Designing a minibinder for a LanC family protein

The target is a lanthionine synthetase LanC family protein from Streptomyces phaeochromogenes, possibly a single domain of it.

Target sequence: MITGAPDDAETLAVGALEWLLKAARDVDDGLTWPNTLADDEFNPTLYNGTSGVLPALLDAWRYFADDRYADAALRGARSVADALDDWEDSGLYTGVAGMAVALQGVHRVLGDTAAGASAERALDVLRSRYDGAGWND

Starting binder: GPEERERARESFLRLAELAKEELGSERIARALRRFADVIADEDSSDEEIVRALREVVDAIRRAADDDEVPLPAAAQLDATVVLRFFRLYQEARS

Predicted starting complex, target first:
């Protein structure tokens, strides 16, 4: 049995989330988590950027019921959605597929219809890039 | 049960691999591997588990402070590790 562990683990979780929120930057009416080593460009992707932050914020909102996490997730979804049409990579970790996963999560957890529509748009982008590796007649 | 402990161990080992391969941080990877072993060991005390988790948090924070990993990536990994443990803890209590 973890004696005092709920409070200690919760304290560590809140501390990590505080640090995460402090790392965010305002862009227009959204939030982004850019990779400072990459350059001045924000990174919308799952692995090193905003799309990867969204699932953590959604989990935090579910566990703590603190609207700061939901608000940040919604604003992060806007910056991710804004990047969809111009983002060339299609992969899960560094591309549009991962952005679609994050947007779908925001839609499912928070009921945000704009994020749902953006996730569908991301899937359409991926489908348009598929070159038909086989002739499936 | 032992199956849940092994599943948790594997989950944190995957994060250790990400820290090494994607972030280039052996210090974070080592802390995560140690934490995975501690959480899988049924003889670990609560204090040992929390201490190992704090060591992961400290390793992540120091890696960012030393510019070993980007700050946003470190903050994201920190949140992921701690929230994943918090979820496992809540499930074990129910």
């Amino acid at each position: 049995m973890i004696t005092g562990a709920p409070d200690d683990a919760e304290t560590l979780a809140v501390g990590a989330l505080e640090w995460l929120l402090k790392a965010a930057r305002d862009v227009d009416d959204g939030l982004t988590w850019p990779n400072t080593l990459a350059d001045d460009e924000f990174n919308p992707t799952l692995y090193n950027g905003t799309s990867g932050v969204l699932p953590a914020l959604l989990d935090a909102w579910r566990y703590f019921a603190d609207d700061r996490y939901a608000d940040a997730a919604l604003r992060g979804a806007r910056s991710v959605a804004d990047a969809l049409d111009d983002w060339e990579d299609s992969g899960l970790y560094t591309g549009v597929a991962g952005m679609a996963v994050a947007l779908q999560g925001v839609h499912r957890v928070l009921g945000d219809t704009a994020a749902g529509a953006s996730a569908e748009r991301a899937l359409d982008v991926l489908r348009s890039r598929y070159d038909g590796a086989g002739w499936n007649d | 049960g032992p199956e849940e402990r092994e599943r948790a161990r594997e989950s944190f080992l995957r994060l250790a691999e990400l820290a090494k391969e994607e972030l280039g941080s052996e210090r974070i990877a080592r802390a995560l591997r140690r934490f995975a072993d501690v959480i899988a060991d049924e003889d670990s005390s609560d204090e040992e588990i929390v201490r190992a988790l704090r060591e992961v948090v400290d390793a992540i924070r120091r890696a960012a402070d030393d510019d070993e990993v980007p700050l946003p990536a470190a903050a994201q990994l920190d949140a992921t590790v701690v929230l994943r443990f918090f979820r496992l803890y809540q499930e074990a209590r129910s």

Every structure and binding outcome here comes from computation, and none has been measured.

Q: Is the E22→L design predicted to be a poorer binder than the starting sequence, our first incumbent?

A: No, an equivalent one. E22, in the binder's first helix, rests against target Y47, while leucine finds no lasting partner. That contact seems to count for little in this pose. The incumbent stays.

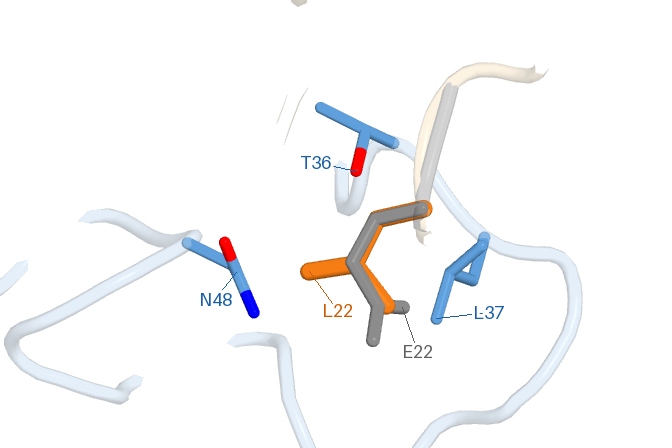
E22→L near target T36, L37 and N48, with the old binder overlaid on the new pose; the old side chain is gray, the new one orange and target residues blue. These views use one predicted model apiece and draw its polar contacts as dashes; the text counts only contacts that most of the models share.

Q: What's the predicted verdict on A79→K with F86→L?

A: Unfavourable, with weaker binding. Both sit in binder helix 4, where A79 grazes target A16, L17, L20 and A56, and F86 lies against target A9, E10, Y63 and F64. The mutant has no reliable pose to inspect. A long, charged lysine plausibly fits badly among A79's nonpolar neighbours, but this design cannot separate the mutations. Neither is kept.

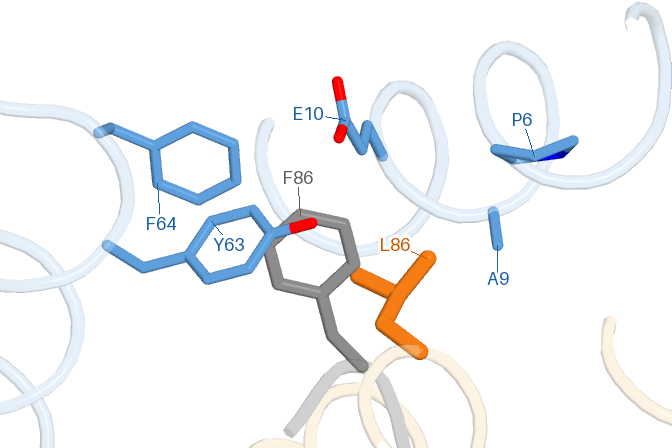
F86→L with target P6, A9, E10, Y63 and F64.

Q: Does the R93→F design retain less predicted affinity than the incumbent?

A: No, about the same. R93, at the end of helix 4, only brushes target P6, and phenylalanine makes no stable contact. An aromatic ring presumably needs a surface to cover before it can help. The incumbent stands.

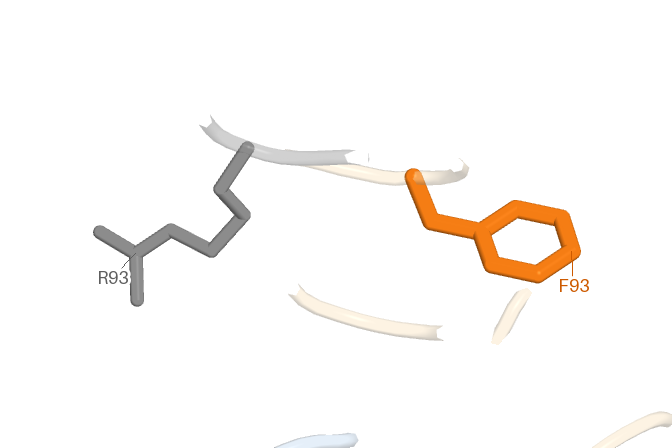
R93→F, with the old binder overlaid on the new pose and no target residue near enough to draw.

Q: Relative to the incumbent, would A75→M be expected to raise or lower binding?

A: Raise it, most likely. Alanine at this helix 4 position reaches only target W19. Methionine keeps that contact and extends to target L20, A23 and W33, so its flexible, nonpolar chain probably fills space that alanine leaves empty. Nearby, binder P70 now meets target Y47. This design becomes the incumbent.

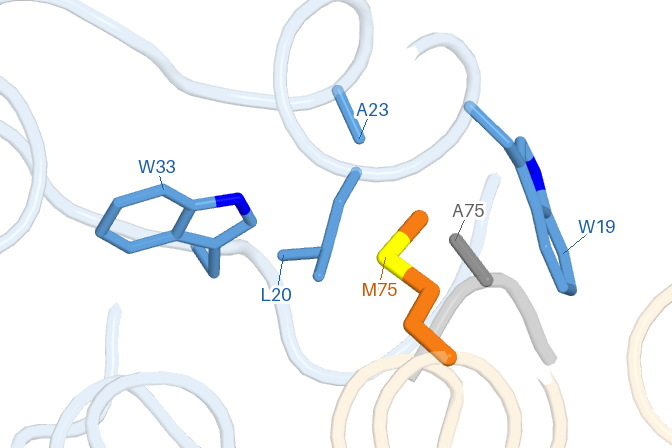
A75→M with target W19, L20, A23 and W33.

Q: Rate P72→G by its predicted effect: helps, hurts, or neutral?

A: Neutral. P72, at the start of helix 4, nestles against target loop residues P34, N35, N48 and G49, whereas glycine only skims P34, N35 and N48. The contacts do not explain why losing this packing costs so little. Proline stays.

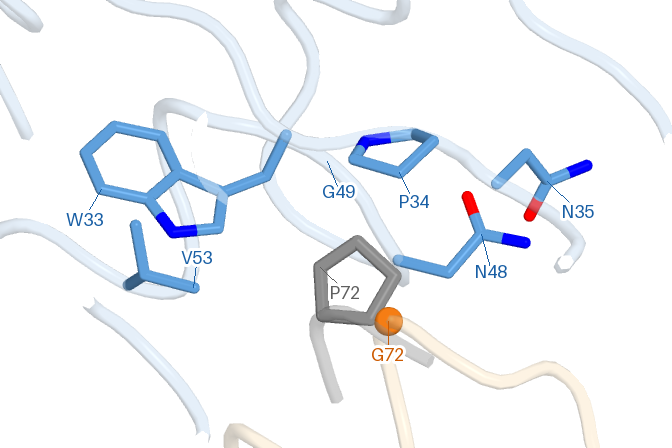
P72→G with target W33, P34, N35, N48, G49 and V53.

Q: Is the design with F86→L alone predicted to be a poorer binder than the incumbent?

A: No, a far better one. In the incumbent, F86 touches target P6, A9 and E10. Leucine holds these and adds target Y63. The smaller, branched side chain may fit between the target's helices more comfortably than a rigid ring, although the contact change is modest for so large a gain. This also points to A79→K as the likely trouble in the earlier pair, though that design lacked M75. L86 joins the incumbent.

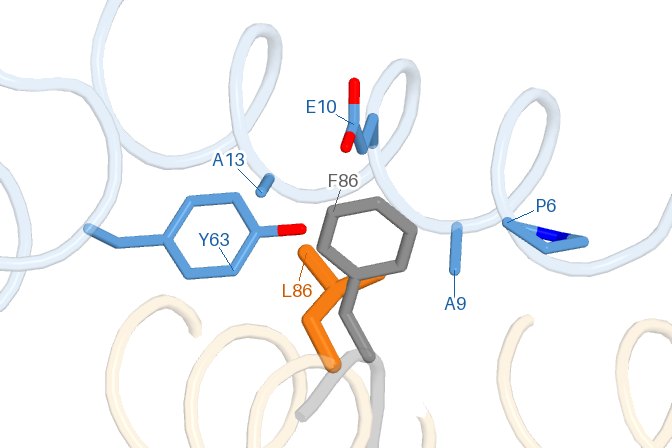
F86→L with target P6, A9, E10, A13 and Y63.

Q: What's the predicted verdict on L53→A, I60→V and R61→L together?

A: Unfavourable: binding weakens. All lie in binder helix 3. L53 packs against target L12, which alanine scarcely reaches. V60 sits more closely on target W19 than isoleucine does, and L61 touches W19 as arginine does. Lost nonpolar cover over L12 is a reasonable explanation, but no mutation is isolated. All are dropped.

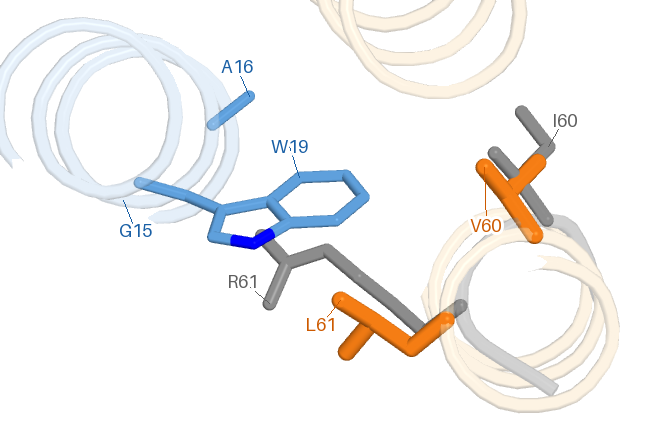
R61→L and I60→V with target G15, A16 and W19.

Q: Does the M75→N design retain less predicted affinity than the incumbent?

A: Yes, much less. Asparagine still touches target W19 and L20 but loses methionine's reach to A23 and W33. It also puts a polar amide in a greasy site, where it probably sheds water without gaining hydrogen bonds in return. With the alanine comparison, this suggests the site needs both length and nonpolar character. M75 remains.

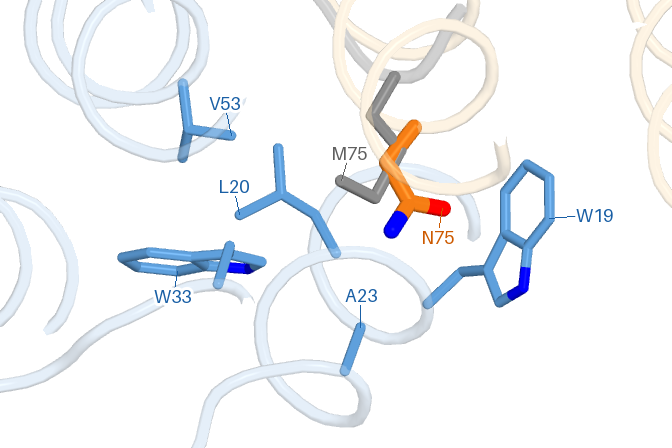
M75→N with target W19, L20, A23, W33 and V53.

Q: Relative to the incumbent, would Q90→R be expected to raise or lower binding?

A: Neither; binding would likely stay unchanged. Q90, late in helix 4, leans on target Y63. Arginine does too and adds a hydrogen bond to it, while binder Q76 loses its bond to the backbone of target G52. The changes may cancel, or a bond at the edge may simply be worth little. The incumbent is unchanged.

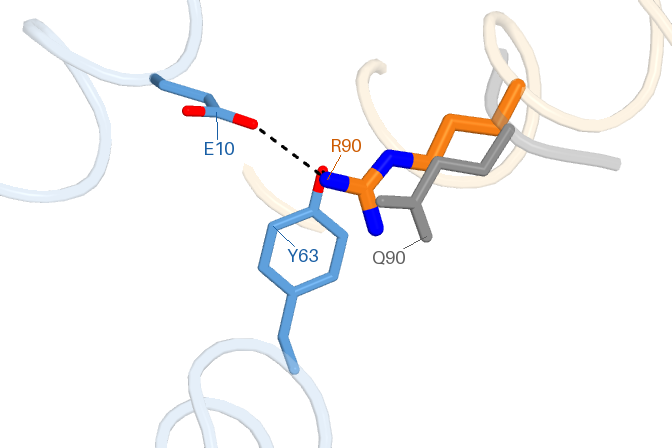
Q90→R with target E10 and Y63.

Q: Rate Q76→A with Y89→R by their predicted effect: helps, hurts, or neutral?

A: Helps. In helix 4, Q76 gives up its hydrogen bond to the target G52 backbone, leaving an alanine in light contact with target G52, V53 and A56. Farther along, Y89 trades packing on target P6 for an arginine salt bridge with target D7. A positive charge should suit this acidic stretch, though relief from glutamine's bulk could also contribute. Both mutations carry forward.

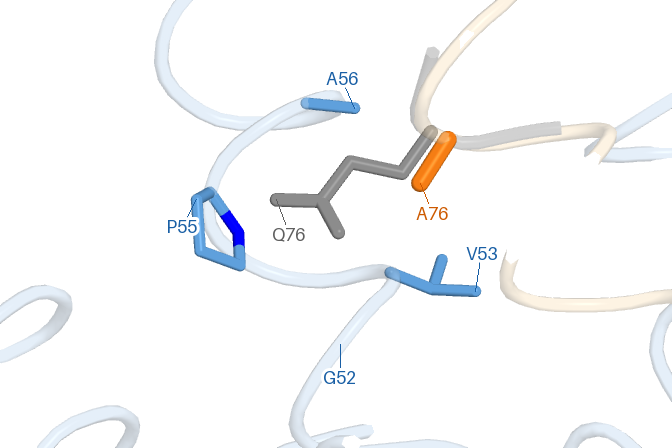
Q76→A with target G52, V53, P55 and A56.

Q: Is the design combining A76→S, D78→A and T80→R predicted to be a poorer binder than the incumbent?

A: No, a better one. In this part of helix 4, serine restores the hydrogen bond to the target G52 backbone using a compact side chain. D78 lies against target A16 and W19; alanine keeps W19 and removes a charge from that nonpolar surface. T80 hardly reaches target A56, whereas arginine lies along target P55 and A56 and forms a salt bridge with D59. Binder A79 also settles against target L17. Each change makes chemical sense, but the credit belongs to the set, which becomes the incumbent.

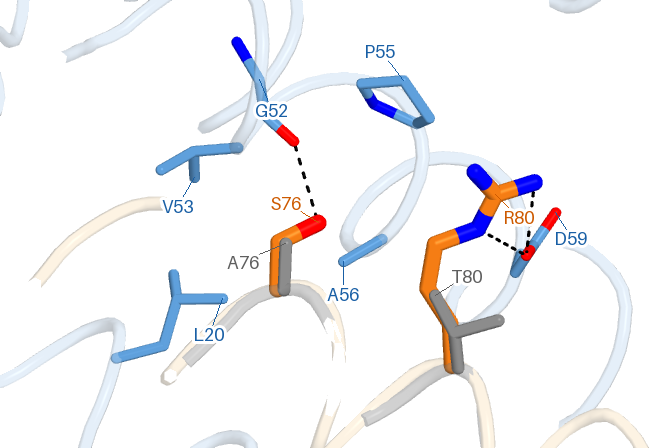
A76→S and T80→R with target L20, G52, V53, P55, A56 and D59.

Q: What's the predicted verdict on P70→S with L83→R?

A: Strongly unfavourable, with much weaker binding. P70, in the loop before helix 4, rests on target Y47; serine only brushes target N35. L83, in helix 4, sits among target D59, A60, Y63 and F64, while arginine moves to P55 and A56 and forms a salt bridge with D59. The pose shifts, and binder L71 loses its backbone hydrogen bond with target N35. The new charge pair apparently cannot repay the lost packing, though either mutation could be responsible. Both are discarded.

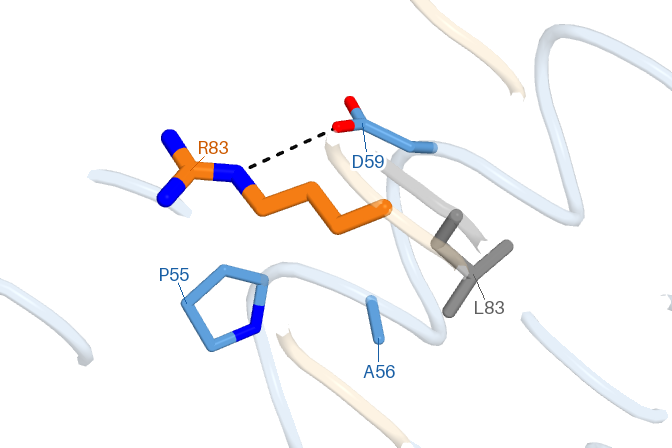
L83→R with target P55, A56 and D59, the old binder overlaid on the new pose.

Q: Does the R93→G design retain less predicted affinity than the incumbent?

A: No, it retains about the same. Neither residue has a persistent target contact. Since arginine, phenylalanine and glycine all behave alike, this end of the helix appears to lie outside the working interface. R93 stays.

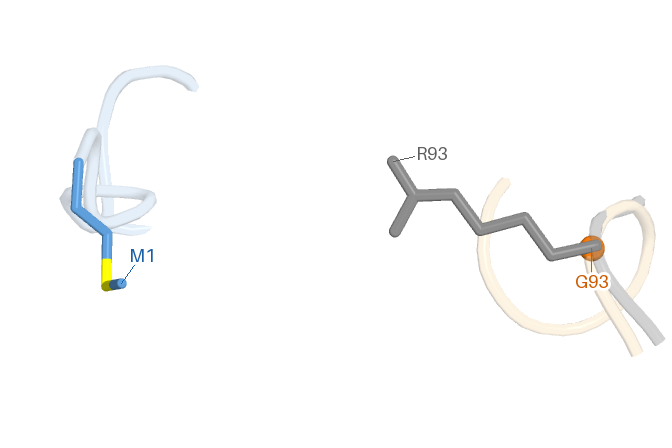
R93→G with target M1.

Q: Relative to the incumbent, would M75→W, L83→Q and Q90→L together be expected to raise or lower binding?

A: Lower it, most likely by a lot. Tryptophan keeps methionine's contacts with target W19, L20 and A23 and adds W33 and P34. L90 lies against target R62 and Y63, where glutamine barely reaches Y63. Q83, however, leaves target A60, Y63 and F64 for P55, A56 and a hydrogen bond to D59. The pose shifts much as it does with R83, which casts suspicion on a polar residue here, although tryptophan's bulk may also interfere. None is adopted.

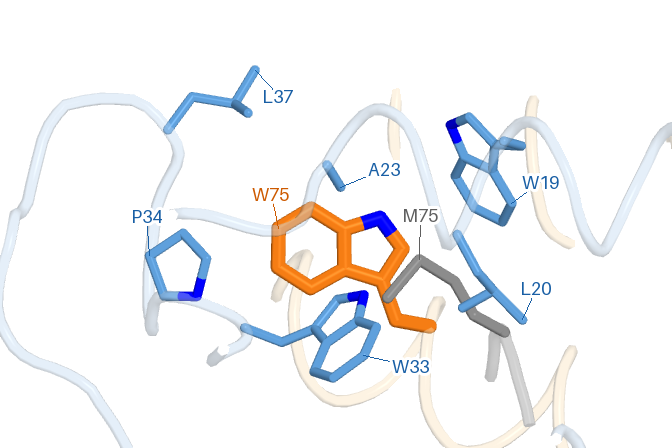
M75→W with target W19, L20, A23, W33, P34 and L37.

Q: Rate E22→R with A73→L by their predicted effect: helps, hurts, or neutral?

A: Neutral. E22 now makes a backbone hydrogen bond to target Y47 and another hydrogen bond to target Y93, on which it also rests. Arginine keeps only the packing. Early in helix 4, leucine firms up A73's faint contact with target Y47. That gain may offset the lost bonds, or both may be minor. The incumbent holds.

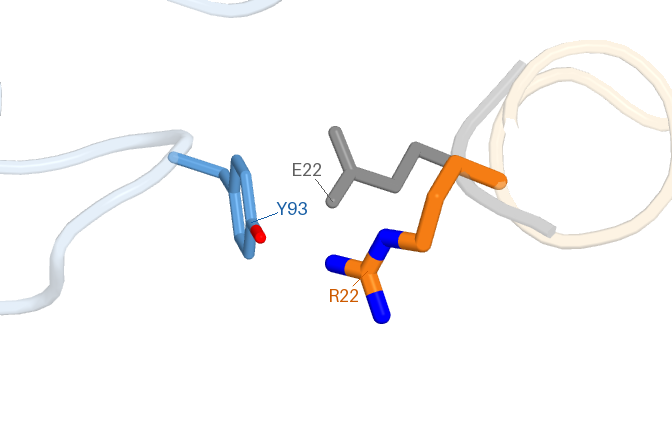
E22→R with target Y93.

Q: Is the E22→T and P70→V design predicted to be a poorer binder than the incumbent?

A: Yes, a poorer one. Threonine touches target Y47 but loses both of E22's hydrogen bonds, and valine meets target N48 instead of covering Y47 as proline does. Since other replacements of E22 are tolerated, losing a proline that may brace the loop is the likelier cause, though it is not tested alone. Neither is kept.

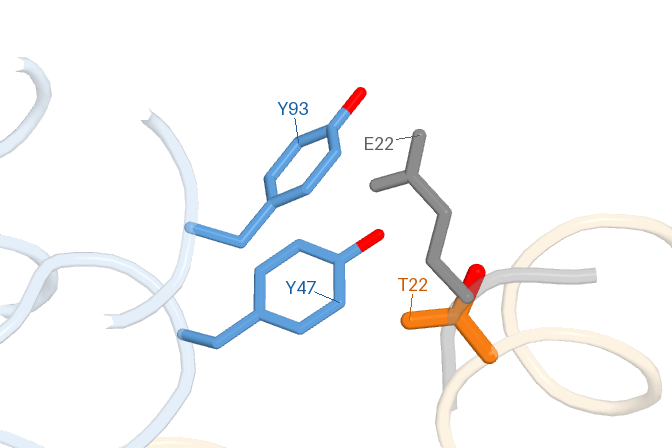
E22→T with target Y47 and Y93.

Q: What's the predicted verdict on L53→H with F85→S?

A: Very unfavourable: binding falls sharply. Histidine in helix 3 still touches target L12 but is more polar than leucine. In helix 4, serine gives up F85's contact with target A9. Binder A79 also loses target L17, and binder R80 loses its packing along target P55 and A56. Together the mutations probably erode the nonpolar face that meets the target's first helix, and both are dropped.

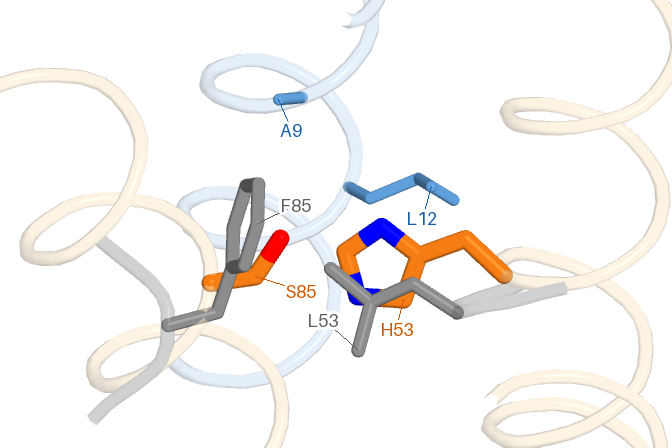
L53→H and F85→S with target A9 and L12.

Q: Which design is best overall?

A: The one completed by A76→S, D78→A and T80→R. Relative to the start, it carries A75→M, Q76→S, D78→A, T80→R, F86→L and Y89→R, all in helix 4. It has a confidently modelled interface and is predicted to bind far better.

Final binder: GPEERERARESFLRLAELAKEELGSERIARALRRFADVIADEDSSDEEIVRALREVVDAIRRAADDDEVPLPAAMSLAARVVLRFLRLRQEARS

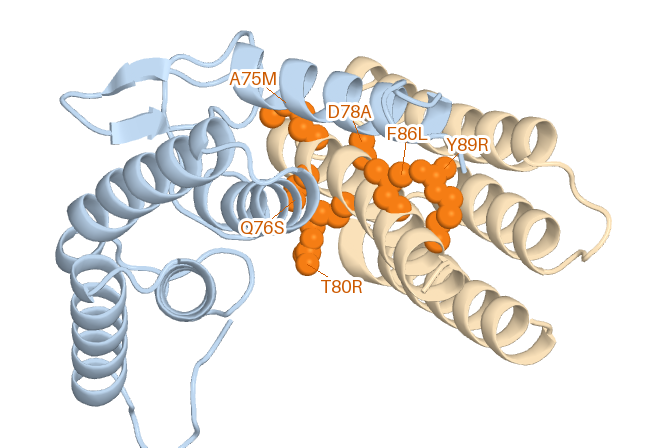
The final complex, with the target pale blue, the binder pale orange and side chains that differ from the start as orange spheres.

Q: What does this target want from a binder?

A: The predictions favour a well-fitted nonpolar face on helix 4. The clearest evidence is for methionine at binder position 75, against target W19, L20 and A23, and leucine at 86, against target A9, E10 and Y63. Grouped mutations also support keeping L83 against target A60, Y63 and F64, L53 and F85 over target L12 and A9, small nonpolar residues at 78 and 79, and P70 on target Y47.

Around that core, the favoured designs place serine at 76 by the target G52 backbone and arginines at 80 and 89 opposite target D59 and D7. The changes tried at 72 and 93, and arginine at 90, make little predicted difference. The predictions disfavour asparagine at 75 and, less certainly, lysine at 79, polar residues at 53, 83 and 85, and trading nonpolar packing at 83 for a new hydrogen bond or salt bridge.